How does a small protein grip a surface where greasy side chains sit right beside charged ones? It has to cover the first kind without cutting the second off from water or a polar partner. That is the problem posed by this target, an acyl-CoA-binding domain protein from the Tremellomycetes fungi, and the binder is an 82-residue helical miniprotein.

Target sequence: MSNTQAQFDKAVEIVGKLPPDGPAKPTTEDQLKFYAHFKQAKNGDCTGAAPGMFDFKGKAKYNAWKELEGMSKEDAMSIYVVLLRDMLKKFDDDEASKKFLAELEGASQKQWNSSMKAADGTQAAGQ

Starting binder: SMSPAMQFLLIKFVVAILAGSGYKELFGRVADILGDKYDELMKLAEIIRNEDLSNEEVQEKMKAFLSQFSEEELEEMKRILQ

The site includes a target loop (M53, F54, D55), the helix that follows it (F56, K57, K59, A60) and a neighboring helix (T28, E29, L32). Each step is compared with the baseline, the best design up to that point. Every structure and binding effect here is a presumably sensible estimate from a prediction model, and none has been measured.

## Step 1: Q7K and N55D

What happens when two binder amides become charged, with Q7K in helix 1 and N55D in helix 4? Computed binding goes down. In the baseline, binder Q7 rests against target M53 and F54, and binder N55 against target F56, whereas the variant cannot be placed reliably. A charge beside these nonpolar groups may be costly, but neither edit can be singled out.

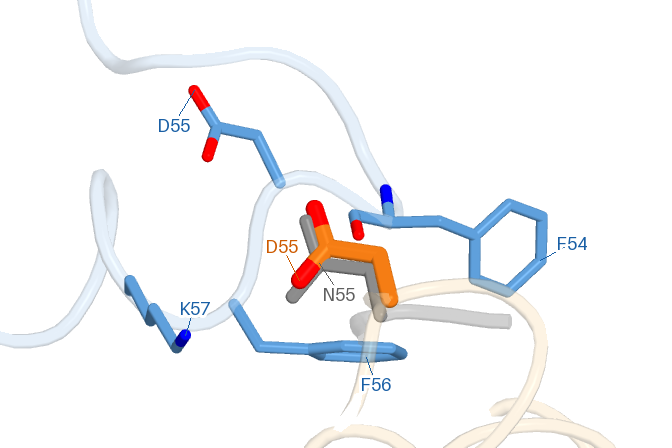
N55D is shown with target F54, D55, F56 and K57, the old side chain in gray, the new one in orange and the target residues in blue. These views use one predicted model apiece and draw its polar contacts as dashes; the text follows the consensus of the predictions, so the two can differ.

## Step 2: V15L

Does one extra carbon in helix 1, from V15L, matter? The variant is predicted to bind more tightly and becomes the baseline. Like valine, leucine lies against target F56 and K59. Elsewhere, binder I11 loses touch with target K59, while binder N55 gains hydrogen bonds to target D55 and the backbone of F56. The larger side chain may shift how the binder sits.

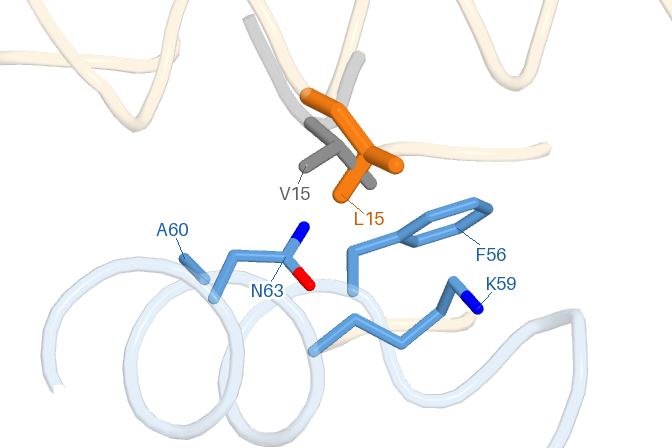
V15L is shown with target F56, K59, A60 and N63.

## Step 3: Q7M

What does Q7M do by swapping an amide for a nonpolar side chain of similar length? Predicted affinity is far lower, so the edit is dropped. The glutamine lies against target M53 and F54, which might seem good company for methionine, yet the variant has no dependable placement. The contacts do not explain this loss.

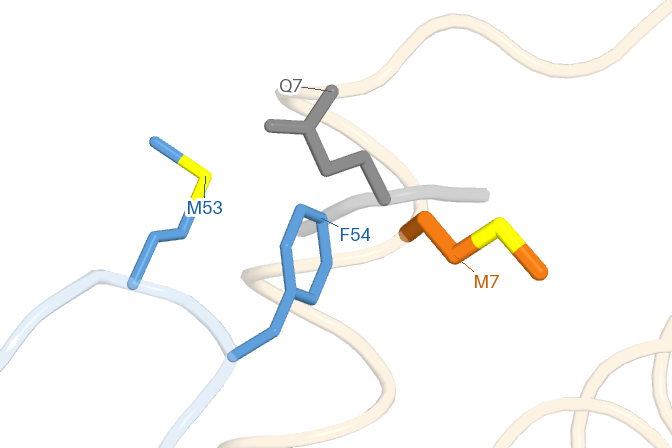
Q7M is laid onto the earlier design's pose beside target M53 and F54.

## Step 4: G20H and S21K

How does the loop after helix 1 respond to G20H and S21K? The pair is expected to hurt, and the baseline stands. Both original residues only graze target E29. The histidine settles against target T28 and E29, while the lysine finds no lasting partner. More contact need not mean better predicted binding, and here the loop may miss the flexibility of glycine.

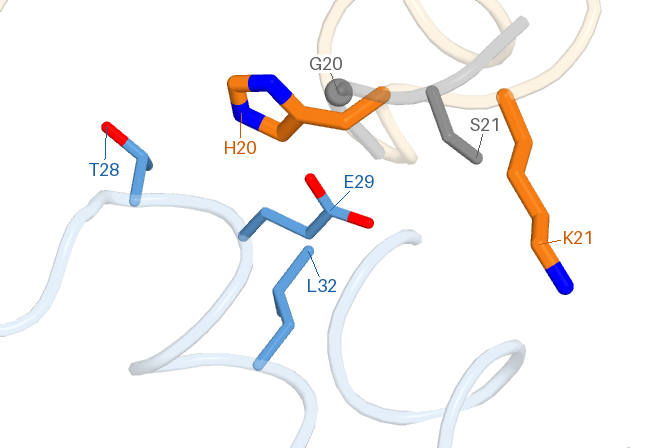
G20H and S21K appear with target T28, E29 and L32.

## Step 5: A19N and S54L

What if helix 1 gains an amide through A19N while a loop gains a leucine through S54L? Computed binding falls steeply, and neither edit is kept. Binder A19 brushes target E29 and L32, and binder S54 brushes target K57, but the variant's position is uncertain. An unpaired amide near target L32, or a disturbed binder loop, could be responsible.

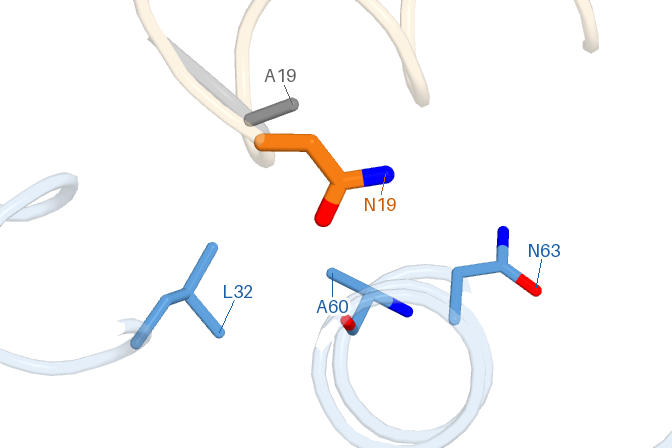
A19N is overlaid on the earlier design's pose with target L32, A60 and N63.

## Step 6: A19M and V58M

What comes of two methionines, A19M in helix 1 and V58M in helix 4? Predicted affinity is higher, and both join V15L in the baseline. Where alanine only skims target E29 and L32, binder M19 reaches target A60 and N63. Binder M58 keeps valine's contact with target F56 and adds K57, and binder L15 now meets target A60. Long, flexible side chains plausibly fill spare room, though the two edits share the credit.

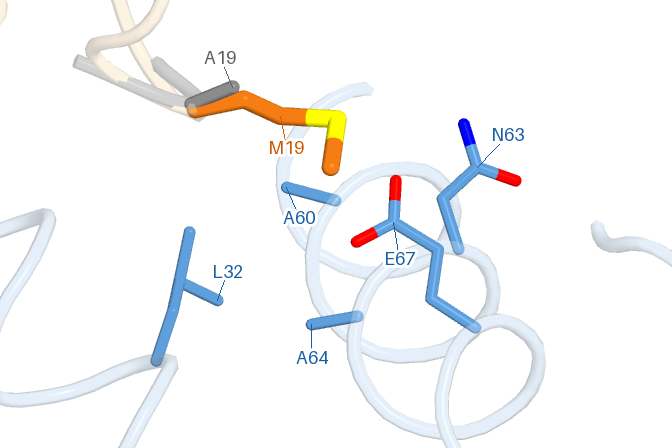
A19M is shown with target L32, A60, N63, A64 and E67.

## Step 7: M2W and M19F

How do aromatic rings fare, with M2W near the binder's N-terminus and M19F in helix 1? They are predicted to weaken binding greatly and are set aside. Binder M2 leans on target F54, and binder M19 on target A60 and N63. With the rings, no convincing complex emerges, perhaps because one or both are too rigid to fit where methionine can bend.

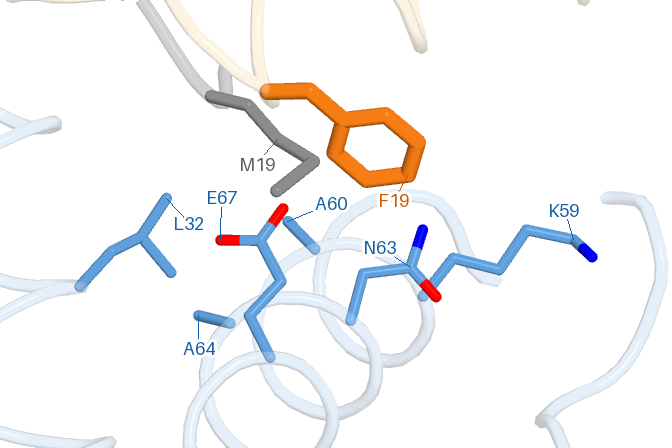
M19F is shown with target L32, K59, A60, N63, A64 and E67.

## Step 8: I48S and L53D

What follows when I48S and L53D make helix 3 and the next loop more polar? The variant is predicted to bind much more weakly, so the baseline holds. Binder I48 makes only glancing contact with target T28, and binder L53 hydrogen bonds to target K57 through its backbone. Those contacts hardly explain why the variant cannot be placed with confidence. One possibility is that the edits unsettle the binder's own fold.

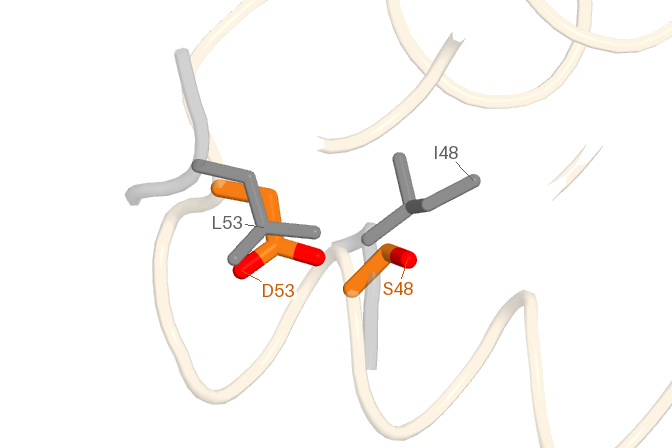
L53D and I48S are laid onto the earlier design's pose, with no target residue close enough to draw.

## Step 9: N55T

Does it matter if N55T exchanges one small polar residue for another? Computed binding drops sharply, and asparagine stays. Binder N55 nestles against target D55, F56 and K57, hydrogen bonding to the first and to the backbone of the other two. Threonine yields no trustworthy arrangement, probably because its short, branched side chain cannot match an amide's reach and its separate donor and acceptor groups.

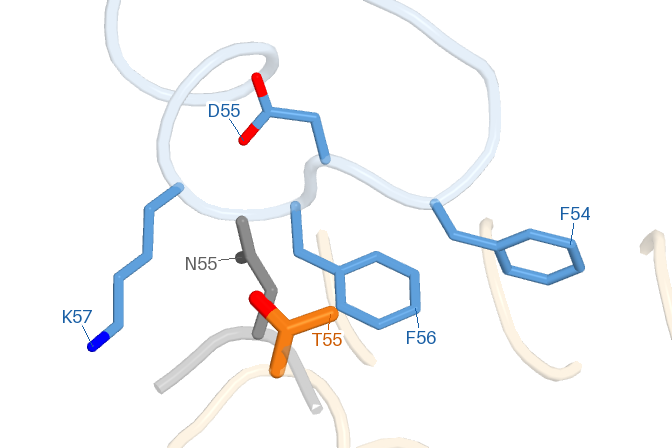
N55T appears with target F54, D55, F56 and K57.

## Step 10: Q7D

What about a shorter, acidic residue in helix 1, through Q7D? Predicted affinity is about the same, and the baseline keeps glutamine. Its packing against target M53 and F54 shrinks to a light touch on F54 with aspartate. That packing therefore seems dispensable, which suggests that losing it is not the trouble with Q7M.

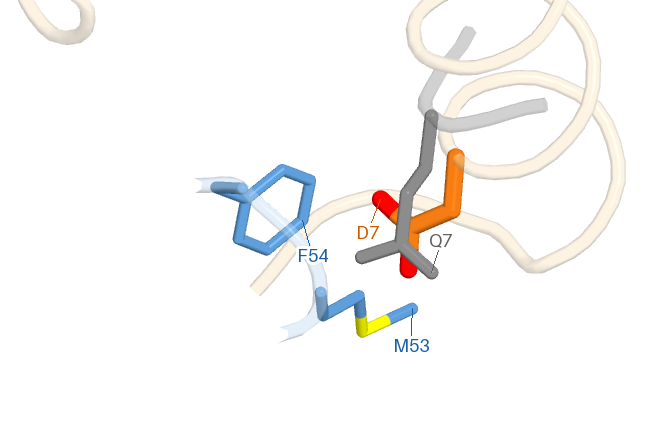
Q7D is shown beside target M53 and F54.

## Step 11: V14W and R49H

How does the design take V14W in helix 1 together with R49H in helix 3? The pair is expected to hurt badly and is discarded. Binder V14 sits against target F56, while binder R49 forms a salt bridge with target E29 and a backbone hydrogen bond with T28. The variant has no well-defined position. Tryptophan may crowd target F56, and histidine, shorter than arginine and mostly neutral, would struggle to keep the salt bridge.

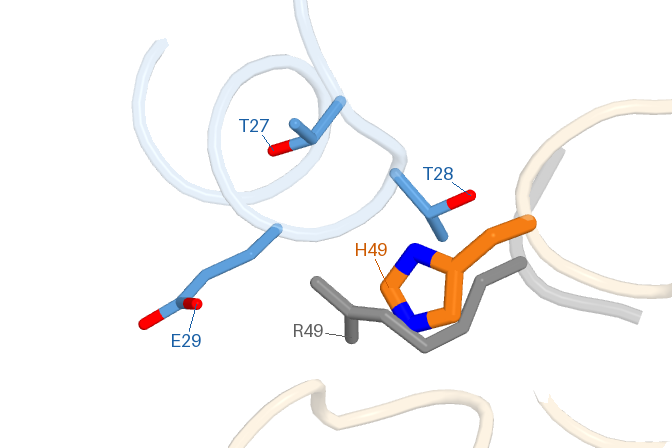
R49H is overlaid on the earlier design's pose with target T27, T28 and E29.

## Step 12: L10Y and D52E

What is the effect of two larger side chains, L10Y in helix 1 and D52E in a loop? Predicted affinity is much lower, and neither is carried forward. Binder L10 touches target F56 and binder D52 pairs with the charge of target K57, but the edited complex is too uncertain to read. Tyrosine could be too bulky, or glutamate could hold the same charge at an awkward distance.

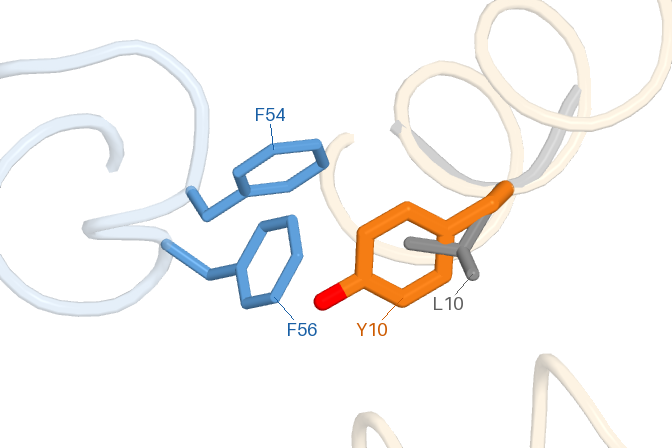
L10Y is laid onto the earlier design's pose beside target F54 and F56.

## Step 13: L53P

What does a proline do in the loop before helix 4, as L53P? Computed binding is essentially unchanged, and leucine remains in the baseline. The backbone hydrogen bond to target K57 survives, and binder L18 gains contact with that lysine. Proline has no backbone NH, so the bond presumably uses the carbonyl oxygen, which either residue can supply.

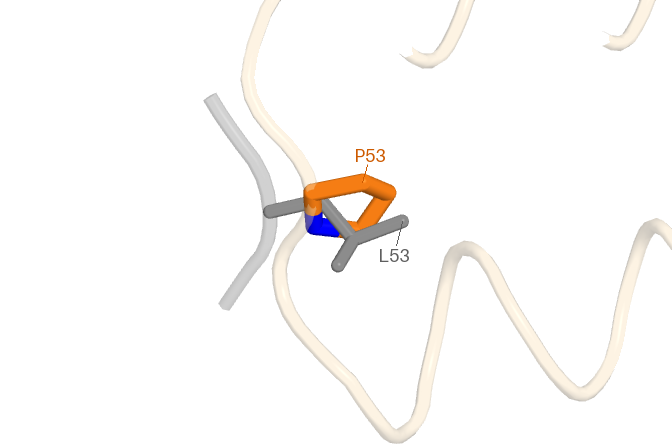
L53P is shown with no target residue near enough to draw.

## Step 14: N55Y

How does N55Y, a large aromatic residue in helix 4, compare? It is predicted to weaken binding severely and is not kept. The asparagine's hydrogen bonds to target D55, F56 and K57 are gone, and the binder is modelled in a different pose. There the tyrosine meets target I79 and V82 and makes a backbone hydrogen bond with D86. Together with N55T, this suggests that the original site needs the amide's particular geometry.

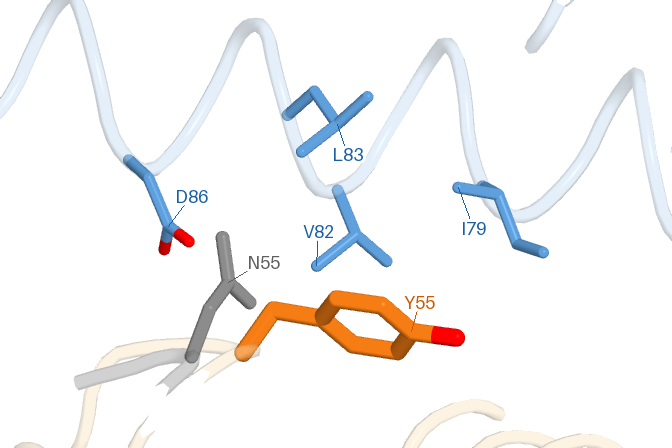
N55Y is shown with target I79, V82, L83 and D86, with the old binder laid onto the new pose.

## Step 15: M19A and I47T

What if M19A restores alanine in helix 1 while I47T alters helix 3? Predicted affinity hardly moves, and the baseline stays. Binder position 19 gives up target A60 and N63 for a faint touch on E29 and L32, and position 47 has no steady target contact either way. Binder L15 trades target A60 for F56, and binder R49 loses its salt bridge. This hints that V58M matters more than A19M in step 6, although I47T clouds the comparison.

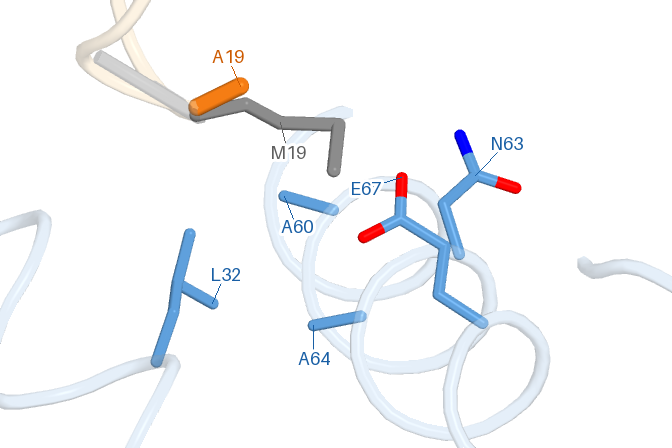
M19A appears with target L32, A60, N63, A64 and E67.

## Step 16: Q7E and L18P

How does helix 1 respond to Q7E and L18P? Computed binding goes far down, and both are dropped. Binder Q7 lies against target M53 and F54, and binder L18 against target F56 and A60, but the variant finds no reliable fit. Proline is the likelier cause, since it disrupts helical hydrogen bonding and step 10 shows that binder position 7 can accept an acid.

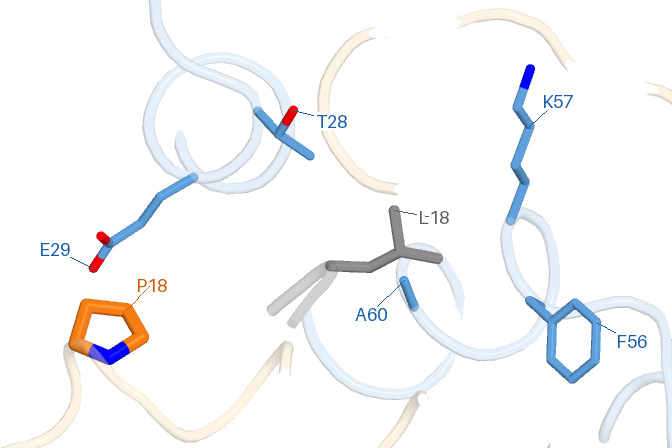
L18P is overlaid on the earlier design's pose with target T28, E29, F56, K57 and A60.

## Step 17: I11S and L15V

What happens when I11S and L15V shrink two side chains in helix 1? Computed binding goes up, and this becomes the baseline. Binder I11 rests on target M53 and F54, whereas serine keeps the M53 contact and hydrogen bonds to its backbone. Binder position 15 shifts from target K59 and A60 to F56 and K59. Binder L18 also gains target K57, and binder Q7 loses target M53.

Because L15V undoes an edit favored earlier, the serine's hydrogen bond is an appealing explanation, but I11S is not tested alone.

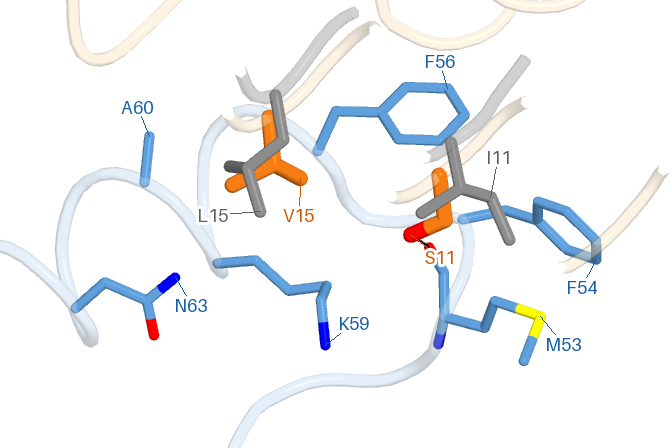
L15V and I11S are shown with target M53, F54, F56, K59, A60 and N63.

## Step 18: L53F and Q59M

What do L53F in the loop and Q59M in helix 4 change? The variant is predicted to bind about as tightly as the baseline, which is retained. Phenylalanine preserves the backbone hydrogen bond to target K57, and methionine covers target F54 and F56 as glutamine does. Neither side chain appears to add anything.

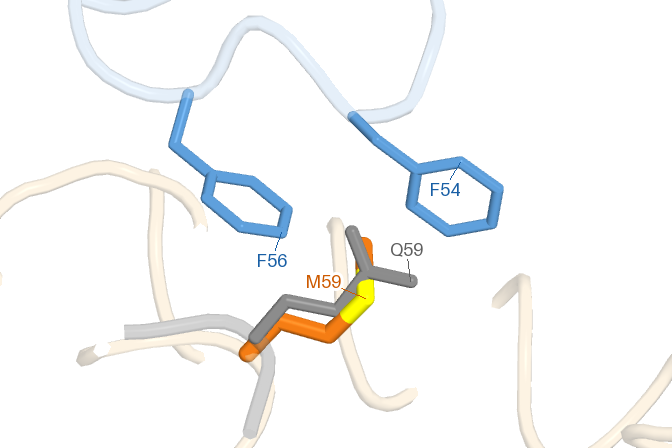
Q59M is shown beside target F54 and F56.

## What the predictions favor

The best design is the one from step 17: SMSPAMQFLLSKFVVAILMGSGYKELFGRVADILGDKYDELMKLAEIIRNEDLSNEEMQEKMKAFLSQFSEEELEEMKRILQ

It differs from the start by I11S, A19M and V58M. Its predicted affinity is far higher, and its interface is modelled with confidence.

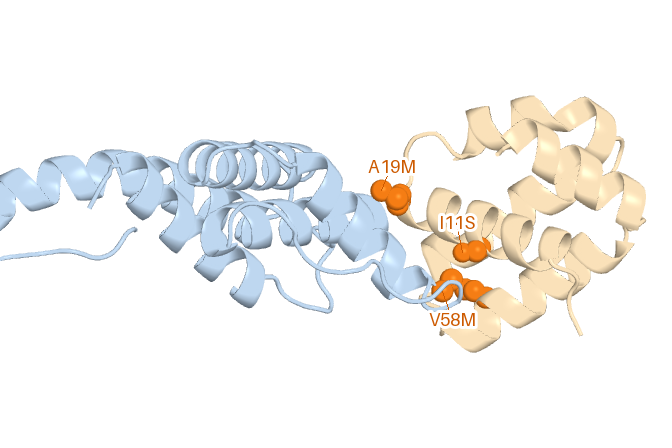
The final complex shows the target in pale blue and the binder in pale orange, with the side chains from I11S, A19M and V58M as orange spheres.

The predictions favor a binder that surrounds target F56 with nonaromatic, hydrophobic side chains, here L10, V14, V15, L18 and M58. Binder M2, Q7 and Q59 cover target F54. Binder M19 extends the patch to target L32, A60, N63 and A64, although alanine seems acceptable there.

Around that core, they favor closely fitted polar groups. The clearest case is asparagine at binder position 55, which bonds to target D55 and the backbone of F56 and K57. The best design also has a small hydroxyl at binder position 11 for the backbone of target M53, and it pairs binder R49 with target E29 and binder D52 with target K57. Binder position 53 works through its backbone and accepts leucine, proline or phenylalanine.

The predictions argue against threonine or tyrosine at binder position 55 and methionine at position 7. Less certainly, since these edits come in pairs, they discourage proline within helix 1, aromatic rings at binder positions 10, 14 and 19, and making positions 48 and 53 polar together.